# Designing a minibinder against a Mucilaginibacter protein

The target was the Regulator of ribonuclease activity B domain-containing protein from Mucilaginibacter.

Target sequence: MANTKQNTVFTKEHYENEIHLEVNQDVLKRIYSDGIEPTDQLPVNFFFVTDTEDKATLFRDYLCGNYPQYTEIEVWDYDEHFEIRGFSSPVLMEIEAINQWNQIMWDAGYQYDCILDGWEVEGR

Starting binder sequence: RRPPTREERRYREAMRLALRELRENPTSPDDPLELEALGFRFTLYAPPESGVASVRSEDDGRTYYLARRLR

This is the structural model for those sequences.
């Protein structure tokens, strides 16, 4: 029997309107100015947030199960919320690859009421 | 689960302060906001209408390039 729980933090309105993929080109412009090239592949450090430990744990388990190549996936307990963080497998430093990865992670977070709060890569 | 370390909390708080400053002082694409918080240096490039900031973060000789939610 399907569980039909309603999201409390990552609402449908937020999911549909707040991904903001257009910013990724600007991030890549800065990455390229540091000498990284569109043919380079780098791990992406991601950060999700949610309101309960149960949601965070379920999402960590989902990521570990579905992305065995991802590393250092952890639930961090901030007193007022929970963060699920980790490192992806290498992603091509090219706009279509970054946008696709961003969309995939955004969608996965929505299924678990976990908002992708940001992502980062380390420069040269 | 574990609690973040003191350094991890400090970086997170520094980022929170930087993003708040950007929300209160929107930038243009060619005039980024540069600031230092809790020993971390940030350059924030987000357009005013975006819900996500483009950020360069510097710590101990290392540079990070980020997209971070503003809300």
């Amino acid at each position: 029997m399907a569980n039909t729980k309603q999201n409390t933090v990552f609402t449908k309105e937020h999911y549909e309107n707040e991904i903001h993929l257009e910013v990724n080109q600007d991030v890549l412009k800065r990455i390229y100015s540091d000498g990284i090239e569109p043919t380079d592949q780098l791990p992406v450090n991601f950060f999700f947030v949610t309101d309960t430990e149960d949601k965070a744990t379920l999402f960590r388990d989902y990521l570990c199960g579905n992305y065995p190549q991802y590393t250092e996936i952890e639930v961090w307990d901030y007193d007022e919320h929970f963060e699920i963080r980790g490192f992806s497998s290498p992603v091509l430093m090219e706009i279509e690859a970054i946008n696709q990865w961003n969309q995939i992670m955004w969608d996965a977070g929505y299924q678990y009421d976990c908002i992708l709060d940001g992502w980062e890569v380390e420069g040269r | 689960r574990r609690p973040p370390t003191r350094e991890e909390r400090r970086y997170r708080e520094a980022m929170r302060l930087a993003l708040r400053e950007l929300r209160e002082n929107p930038t243009s694409p060619d005039d980024p906001l540069e600031l230092e918080a809790l020993g971390f240096r940030f350059t924030l490039y987000a357009p005013p209408e975006s819900g996500v900031a483009s950020v360069r973060s510097e710590d101990d000789g290392r540079t990070y390039y980020l997209a971070r939610r503003l809300r």

All structures and binding outcomes described here were computed predictions, not measurements.

## 1. S50Y and Y64E

Pairing S50Y with Y64E was predicted to be harmful relative to the starting binder, the initial baseline. Loop residue S50 had only grazed the target, whereas tyrosine lay against target H20 and V23, although binder G51 and V52 lost their contacts with H20. On the binder's fourth strand, Y64 had rested on target E120 and E122, and glutamate put a negative charge beside E120. Repulsion was a plausible cost, but neither replacement was isolated.

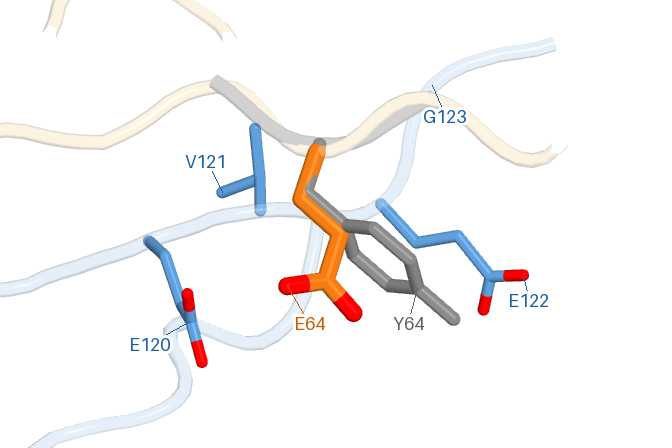
Y64E is shown with the old side chain in gray, the new one in orange, and target E120, V121, E122 and G123 in blue. Throughout, dashed lines are the polar contacts of just the one model drawn; the discussion ignores those that don't recur across predictions.

## 2. R12S and R69V

Together, R12S and R69V were predicted to be very harmful. R12, in the binder's first helix, had touched target Y78 and formed a salt bridge with target E83. R69, on the fourth strand, had lain against target I115 and held target D117 through both backbone and side chain. The mutant could not be placed reliably, so its contacts were unknown.

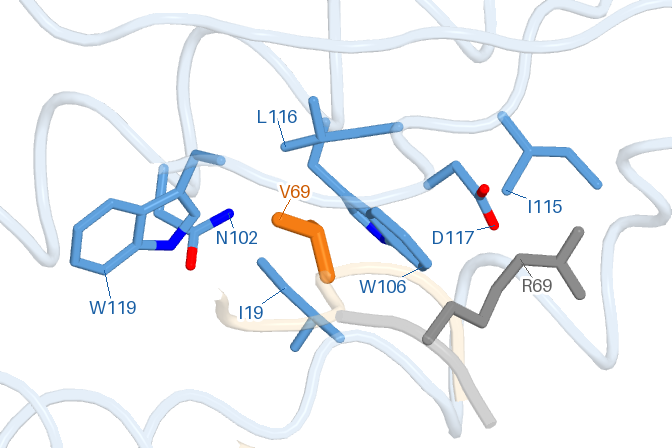
R69V is shown with the mutant laid onto the baseline pose, near target I115, L116 and D117.

## 3. A53V and R62A

The mutant carrying A53V and R62A was predicted to be severely harmful. On the third strand, A53 had brushed target V23, and valine made no lasting contact. On the fourth, alanine settled against target E122, which R62 had only skimmed. Binder G51 lost its hydrogen bond to target H20, but these small changes did not explain so large a setback.

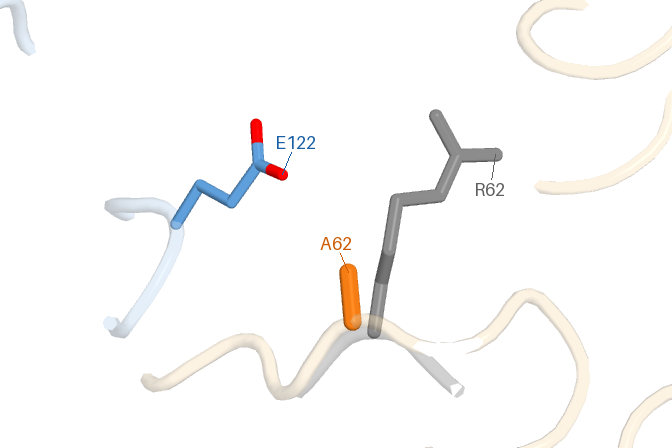
R62A is shown beside target E122.

## 4. S54D and R69P

Combining S54D with R69P was predicted to be very harmful. Binder S54, on the third strand, had hydrogen-bonded to target D26, where aspartate might be repelled. Proline at 69 lacked both the charge that had paired with target D117 and the backbone NH used in strand pairing. These remained chemical guesses, since no dependable pose emerged.

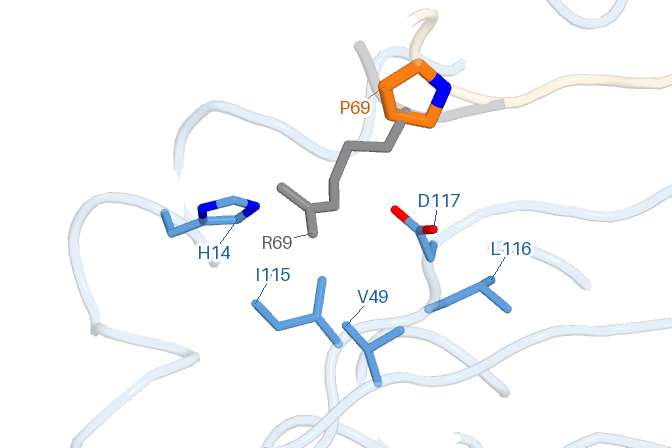
R69P is shown with target H14, V49, I115, L116 and D117.

## 5. A67S

The single replacement A67S was predicted to be strongly harmful. Like alanine, serine on the fourth strand touched target W119 and paired with its backbone. Elsewhere, binder Y11 and R69 gained hydrogen bonds, while R2 lost one to target D77 and both G51 and V52 let go of target H20. A hydroxyl may have been costly in this largely nonpolar spot, though the local contacts revealed no penalty.

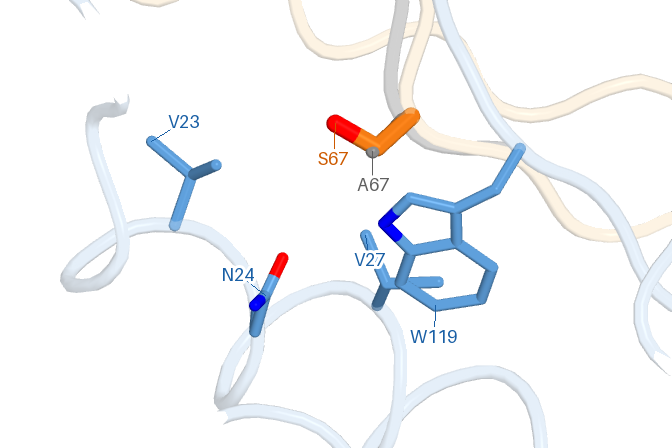
A67S is shown among target V23, N24, V27 and W119.

## 6. R69V

On its own, R69V was predicted to be very harmful. Valine kept none of arginine's contacts with target I115 and D117. The binder shifted, and its R1 came away from target E53, V75 and D77. This suggested that R69 anchored the strand, and that its replacement could have been enough to account for mutant 2.

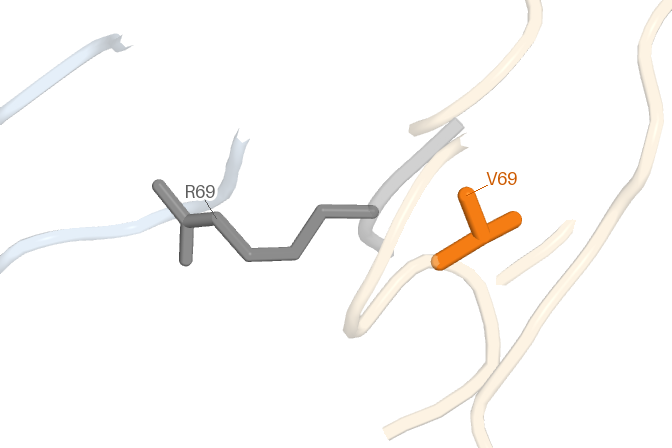
R69V is shown with the old binder laid onto the new pose and no target residue close enough to draw.

## 7. R62M

R62M was predicted to be highly harmful. Arginine had made only glancing contact with target E122, yet the methionine mutant had no trustworthy pose. A positive charge near this acidic stretch may have mattered, which would also fit R62A in mutant 3, but the contacts alone did not explain the result.

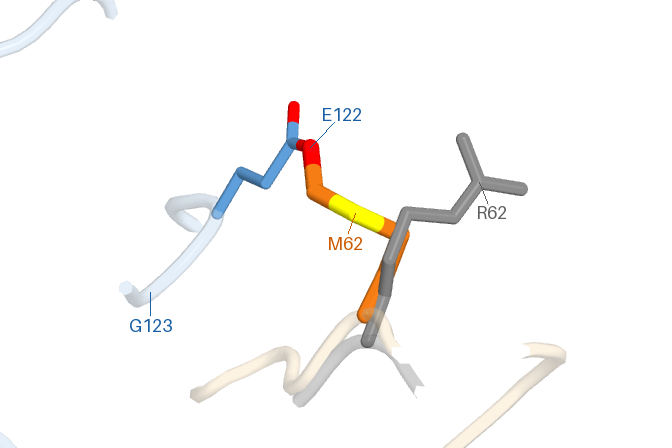
R62M is shown with target E122 and G123.

## 8. A53P and T63P

Introducing A53P and T63P was predicted to be very harmful. Binder P53 still grazed target V23, while P63 kept the backbone hydrogen bond to target G123 and leaned on G123 and R124. Farther away, binder R69 gained hydrogen bonds but left target I115, and bonds to target H20 and D77 disappeared. Proline fits poorly in most strands, so backbone strain was a possible cause.

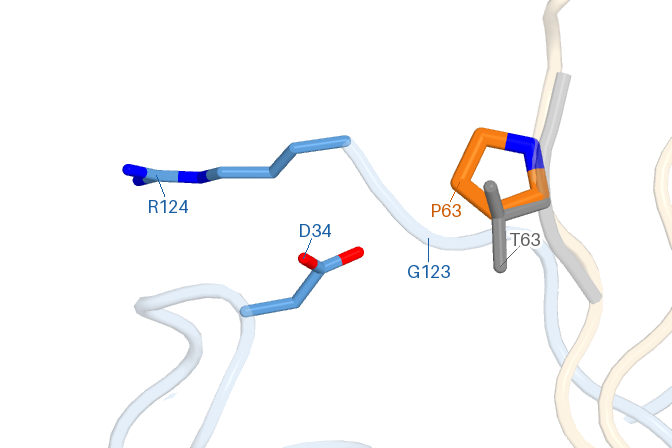
T63P is shown near target D34, G123 and R124.

## 9. V52A and A53I

The adjacent replacements V52A and A53I were predicted to be severely harmful. Binder V52 had sat against target H20 and V23. In a shifted pose, alanine met target D26 and V27 instead, I53 just reached target R30, and binder R1 lost its salt bridge to target E53. Redistributing bulk along the third strand may have spoiled its fit against the target helix.

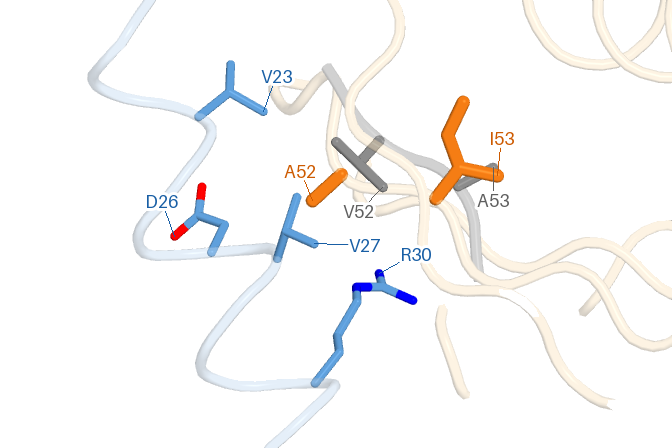
V52A and A53I are shown with the old binder laid onto the new pose, beside target V23, D26, V27 and R30.

## 10. Y65D and L66F

Y65D with L66F was predicted to be strongly harmful. On the fourth strand, Y65 had contacted target R30, I31, D34 and G123 and hydrogen-bonded to D34. Aspartate still touched R30 and I31 and kept the backbone bond to target V121, but brought a like charge near D34. Binder F66 touched target E120 as leucine had, making position 65 the likelier, though unproven, cause.

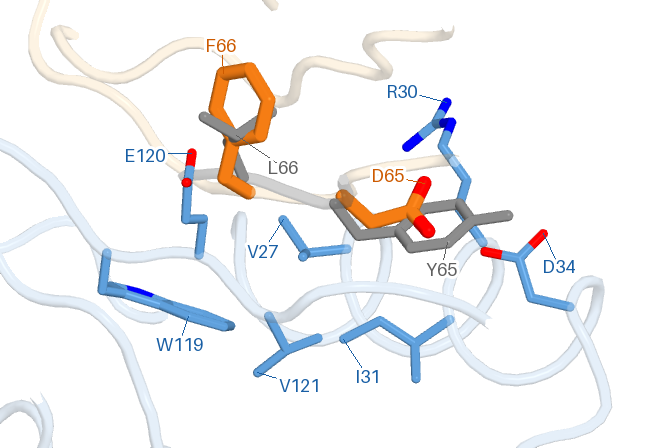
Y65D and L66F are shown with target R30, I31, D34, E120 and V121.

## 11. R69S

The R69S replacement was predicted to be harmful. Serine preserved the backbone hydrogen bond to target D117 but gave up the salt bridge and the contact with target I115. Binder R1 also lost its salt bridge to target D77. The surviving strand pairing might explain why serine cost less than valine, while the remaining loss pointed to a role for the arginine side chain.

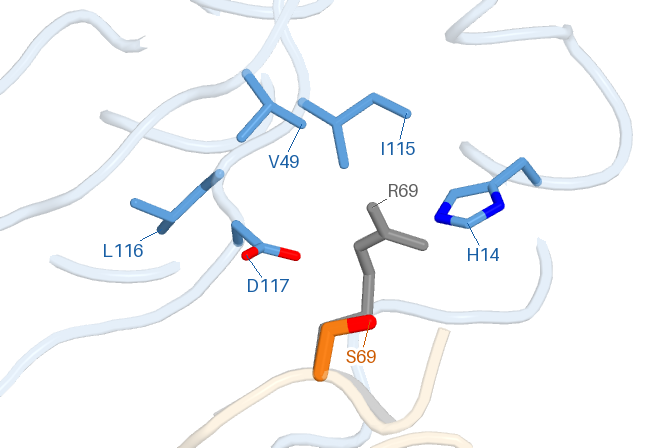
R69S is shown with target H14, V49, I115, L116 and D117.

## 12. Y11I

In the binder's first helix, Y11I was predicted to be harmful. Tyrosine had scarcely reached target E120, and isoleucine had no stable partner. The pose moved, bringing binder R12 to target E72 and F87 and taking binder R1 away from target E53 and V75. The effect may have been indirect, through the seating of the helix.

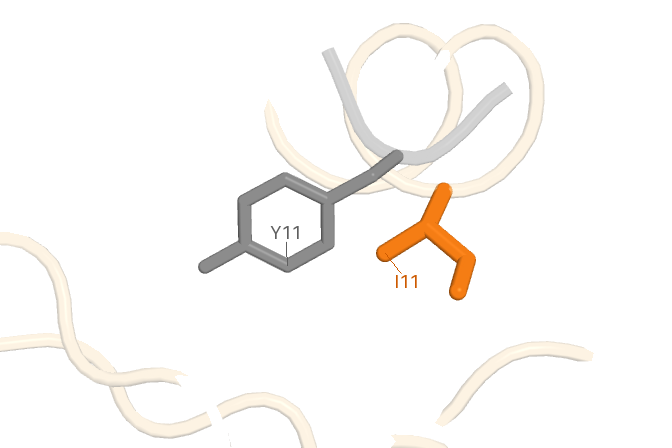
Y11I is shown with the old binder laid onto the new pose and no target residue within drawing range.

## 13. Y65V

Y65V was predicted to be very harmful. Valine retained the backbone bond to target V121 and touched target R30 and I31, but no longer reached D34 or G123. A new salt bridge from binder R56 to target D34 apparently did not compensate. Together with mutant 10, this suggested that the site favored tyrosine's long aromatic side chain and its hydroxyl.

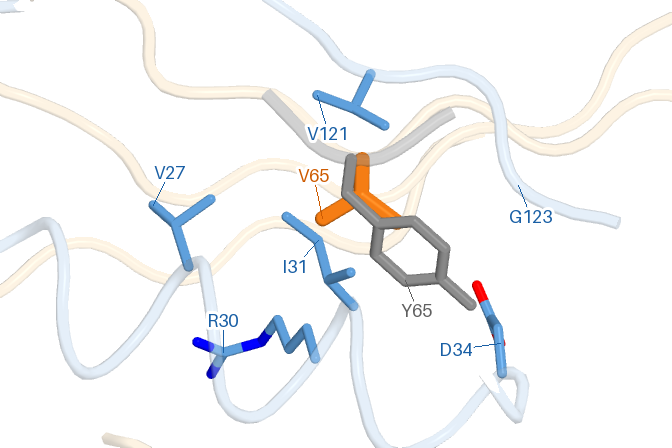
Y65V is shown among target R30, I31, D34, V121 and G123.

## 14. R6P and S54E

As a pair, R6P and S54E were predicted to be highly harmful. Binder position 6 had no persistent target contact before or after, though proline could have altered the first helix. Glutamate at 54 exchanged serine's hydrogen bond to target D26 for a salt bridge with target R30, and the pose shifted. As in mutant 4, an acid near D26 may have been unfavorable, but neither mutant isolated that change.

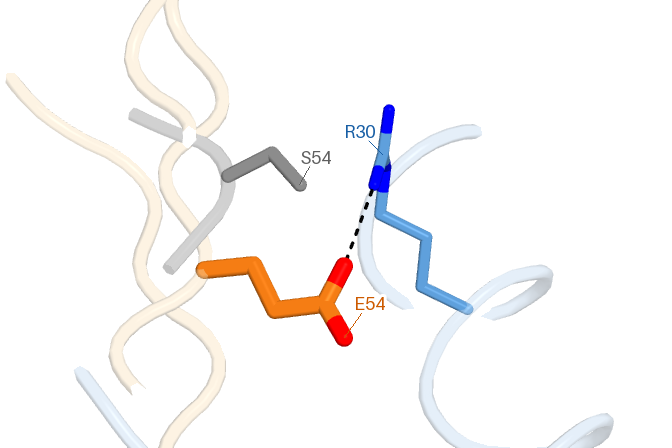
S54E is shown beside target R30, with the old binder laid onto the new pose.

## 15. Y64H and R69K

The combination of Y64H and R69K was predicted to be very harmful. Histidine kept tyrosine's contacts with target E120 and E122 and added a hydrogen bond to E120. Lysine lost arginine's hold on target I115 and D117, merely brushing nearby residues as the binder moved. Positive charge alone therefore seemed insufficient at 69, although histidine could have contributed to the loss.

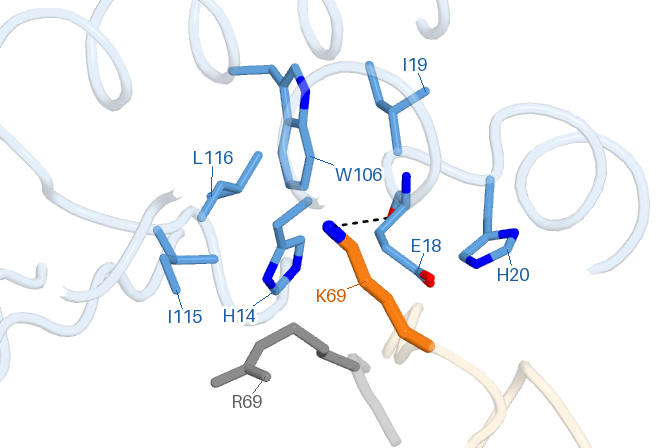
R69K is shown near target H14, E18, I19, H20, W106 and L116.

## 16. R12M

R12M was predicted to be helpful. Methionine gave up the salt bridge to target E83 but lay against both target W76 and Y78, whereas arginine had reached only Y78 of that pair. Binder R68 also gained contact with target F47. A flexible, nonpolar side chain probably suited these aromatic rings, which the short serine of mutant 2 was unlikely to cover. This mutant replaced the starting binder as the baseline.

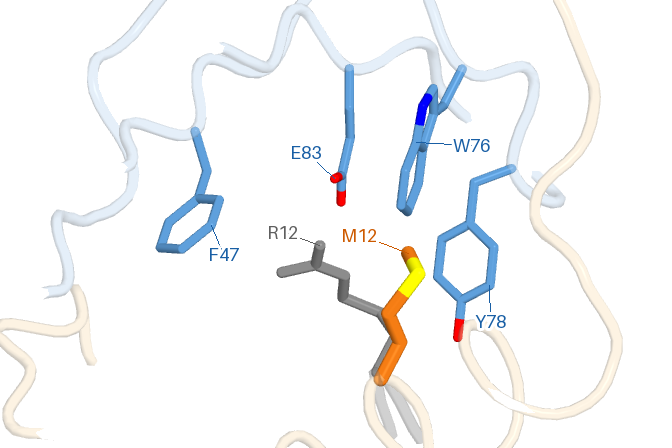
R12M is shown with target F47, W76, Y78 and E83.

## 17. P4I and T63R

Added to R12M, the replacements P4I and T63R were predicted to be helpful. In the binder's opening loop, isoleucine touched target W76 and Y78, as proline had. Arginine at 63 kept the backbone bond to target G123 and added a salt bridge to target D34 and a hydrogen bond to the backbone of target R124. Elsewhere, binder S54 bonded to target R30 and binder R71 paired with target E18. The new polar contacts offered a plausible explanation, but the credit could not be divided. Both replacements joined the baseline.

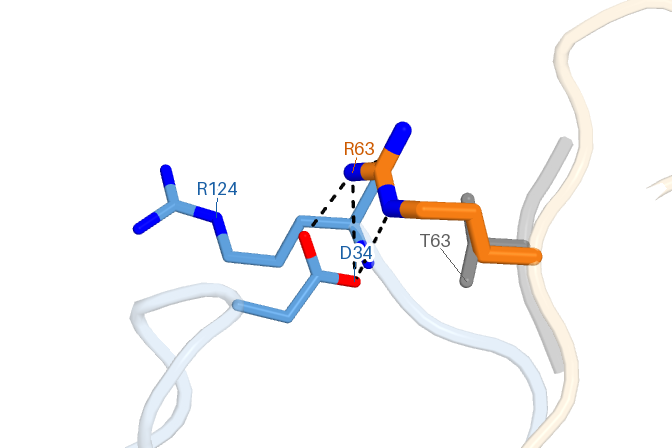
T63R is shown with target D34 and R124.

## 18. R69F

Against the updated baseline, R69F was predicted to be severely harmful. Phenylalanine maintained the backbone bond to target D117 and nestled among target I19, W106, L116 and G118, but lost the salt bridge and the contact with target I115. Since serine had also kept that backbone bond at a smaller cost, the bulky ring may have brought a penalty of its own.

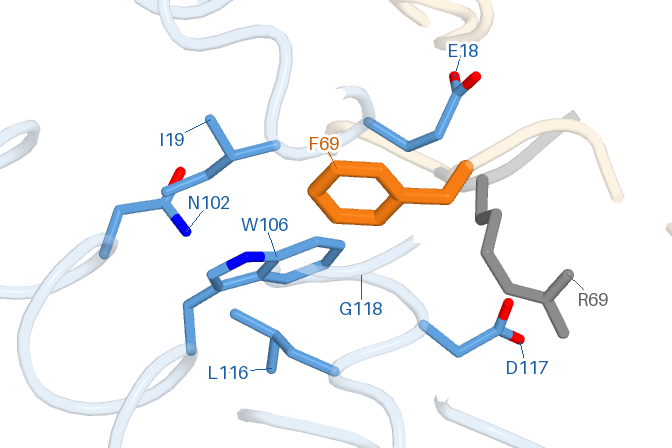
R69F is shown among target I19, W106, L116, D117 and G118.

## 19. E13R

The charge reversal E13R was predicted to be harmful. Neither side chain at this position in the binder's first helix engaged the target steadily. Binder R63 lost its hydrogen bond to target R124, but the contacts gave no direct explanation. The baseline was retained.

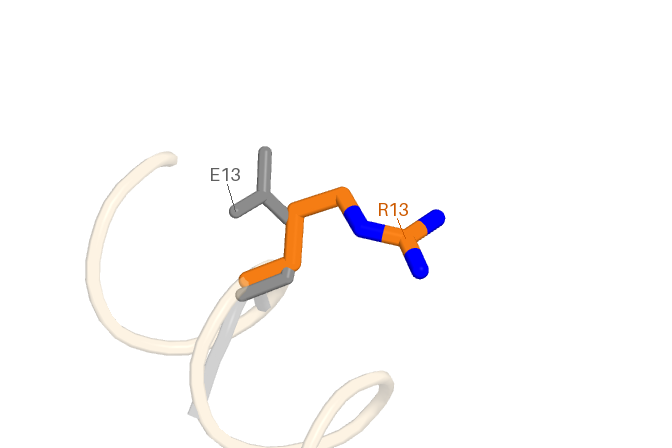
E13R is shown with no target residue near enough to draw.

## What the predictions favored

The best design was mutant 17, carrying P4I, R12M and T63R. It was predicted to be far better than the starting binder, and its interface was modelled with confidence.

Final binder sequence: RRPITREERRYMEAMRLALRELRENPTSPDDPLELEALGFRFTLYAPPESGVASVRSEDDGRRYYLARRLR

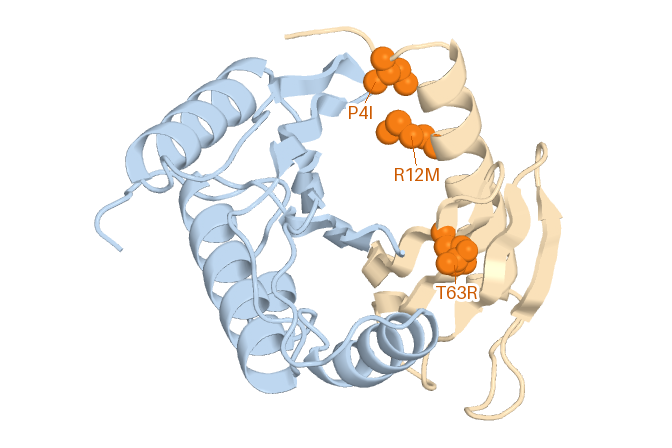
The final complex is shown with the target in pale blue, the binder in pale orange, and the side chains changed from the start as orange spheres.

The predictions favored a binder whose fourth strand paired with the target backbone, with positions 63, 65, 67 and 69 meeting target G123, V121, W119 and D117. Along that strand they preferred tyrosine at 65, reaching target D34, alanine over serine at 67, and arginine at 69 for target D117. Binder arginines at 62 and 63 complemented target E122 and D34 in the final model, although R63 was introduced only alongside I4.

On either side of this strand, the favored design covered target W76 and Y78 with nonpolar side chains at 4 and 12, and fitted binder V52 against target H20 and V23, with a small hydrogen-bonding serine at 54 beside target D26. Binder R1 and R2 supplied positive charges for target E53 and E74.

The predictions argued against replacing binder R69 or Y65, and against assuming that residues with little target contact, such as binder Y11, E13 and R62, were free to change. Less certainly, because the evidence came from paired replacements, they disfavored prolines within the binder's strands and acidic side chains facing target D26, D34 or E120.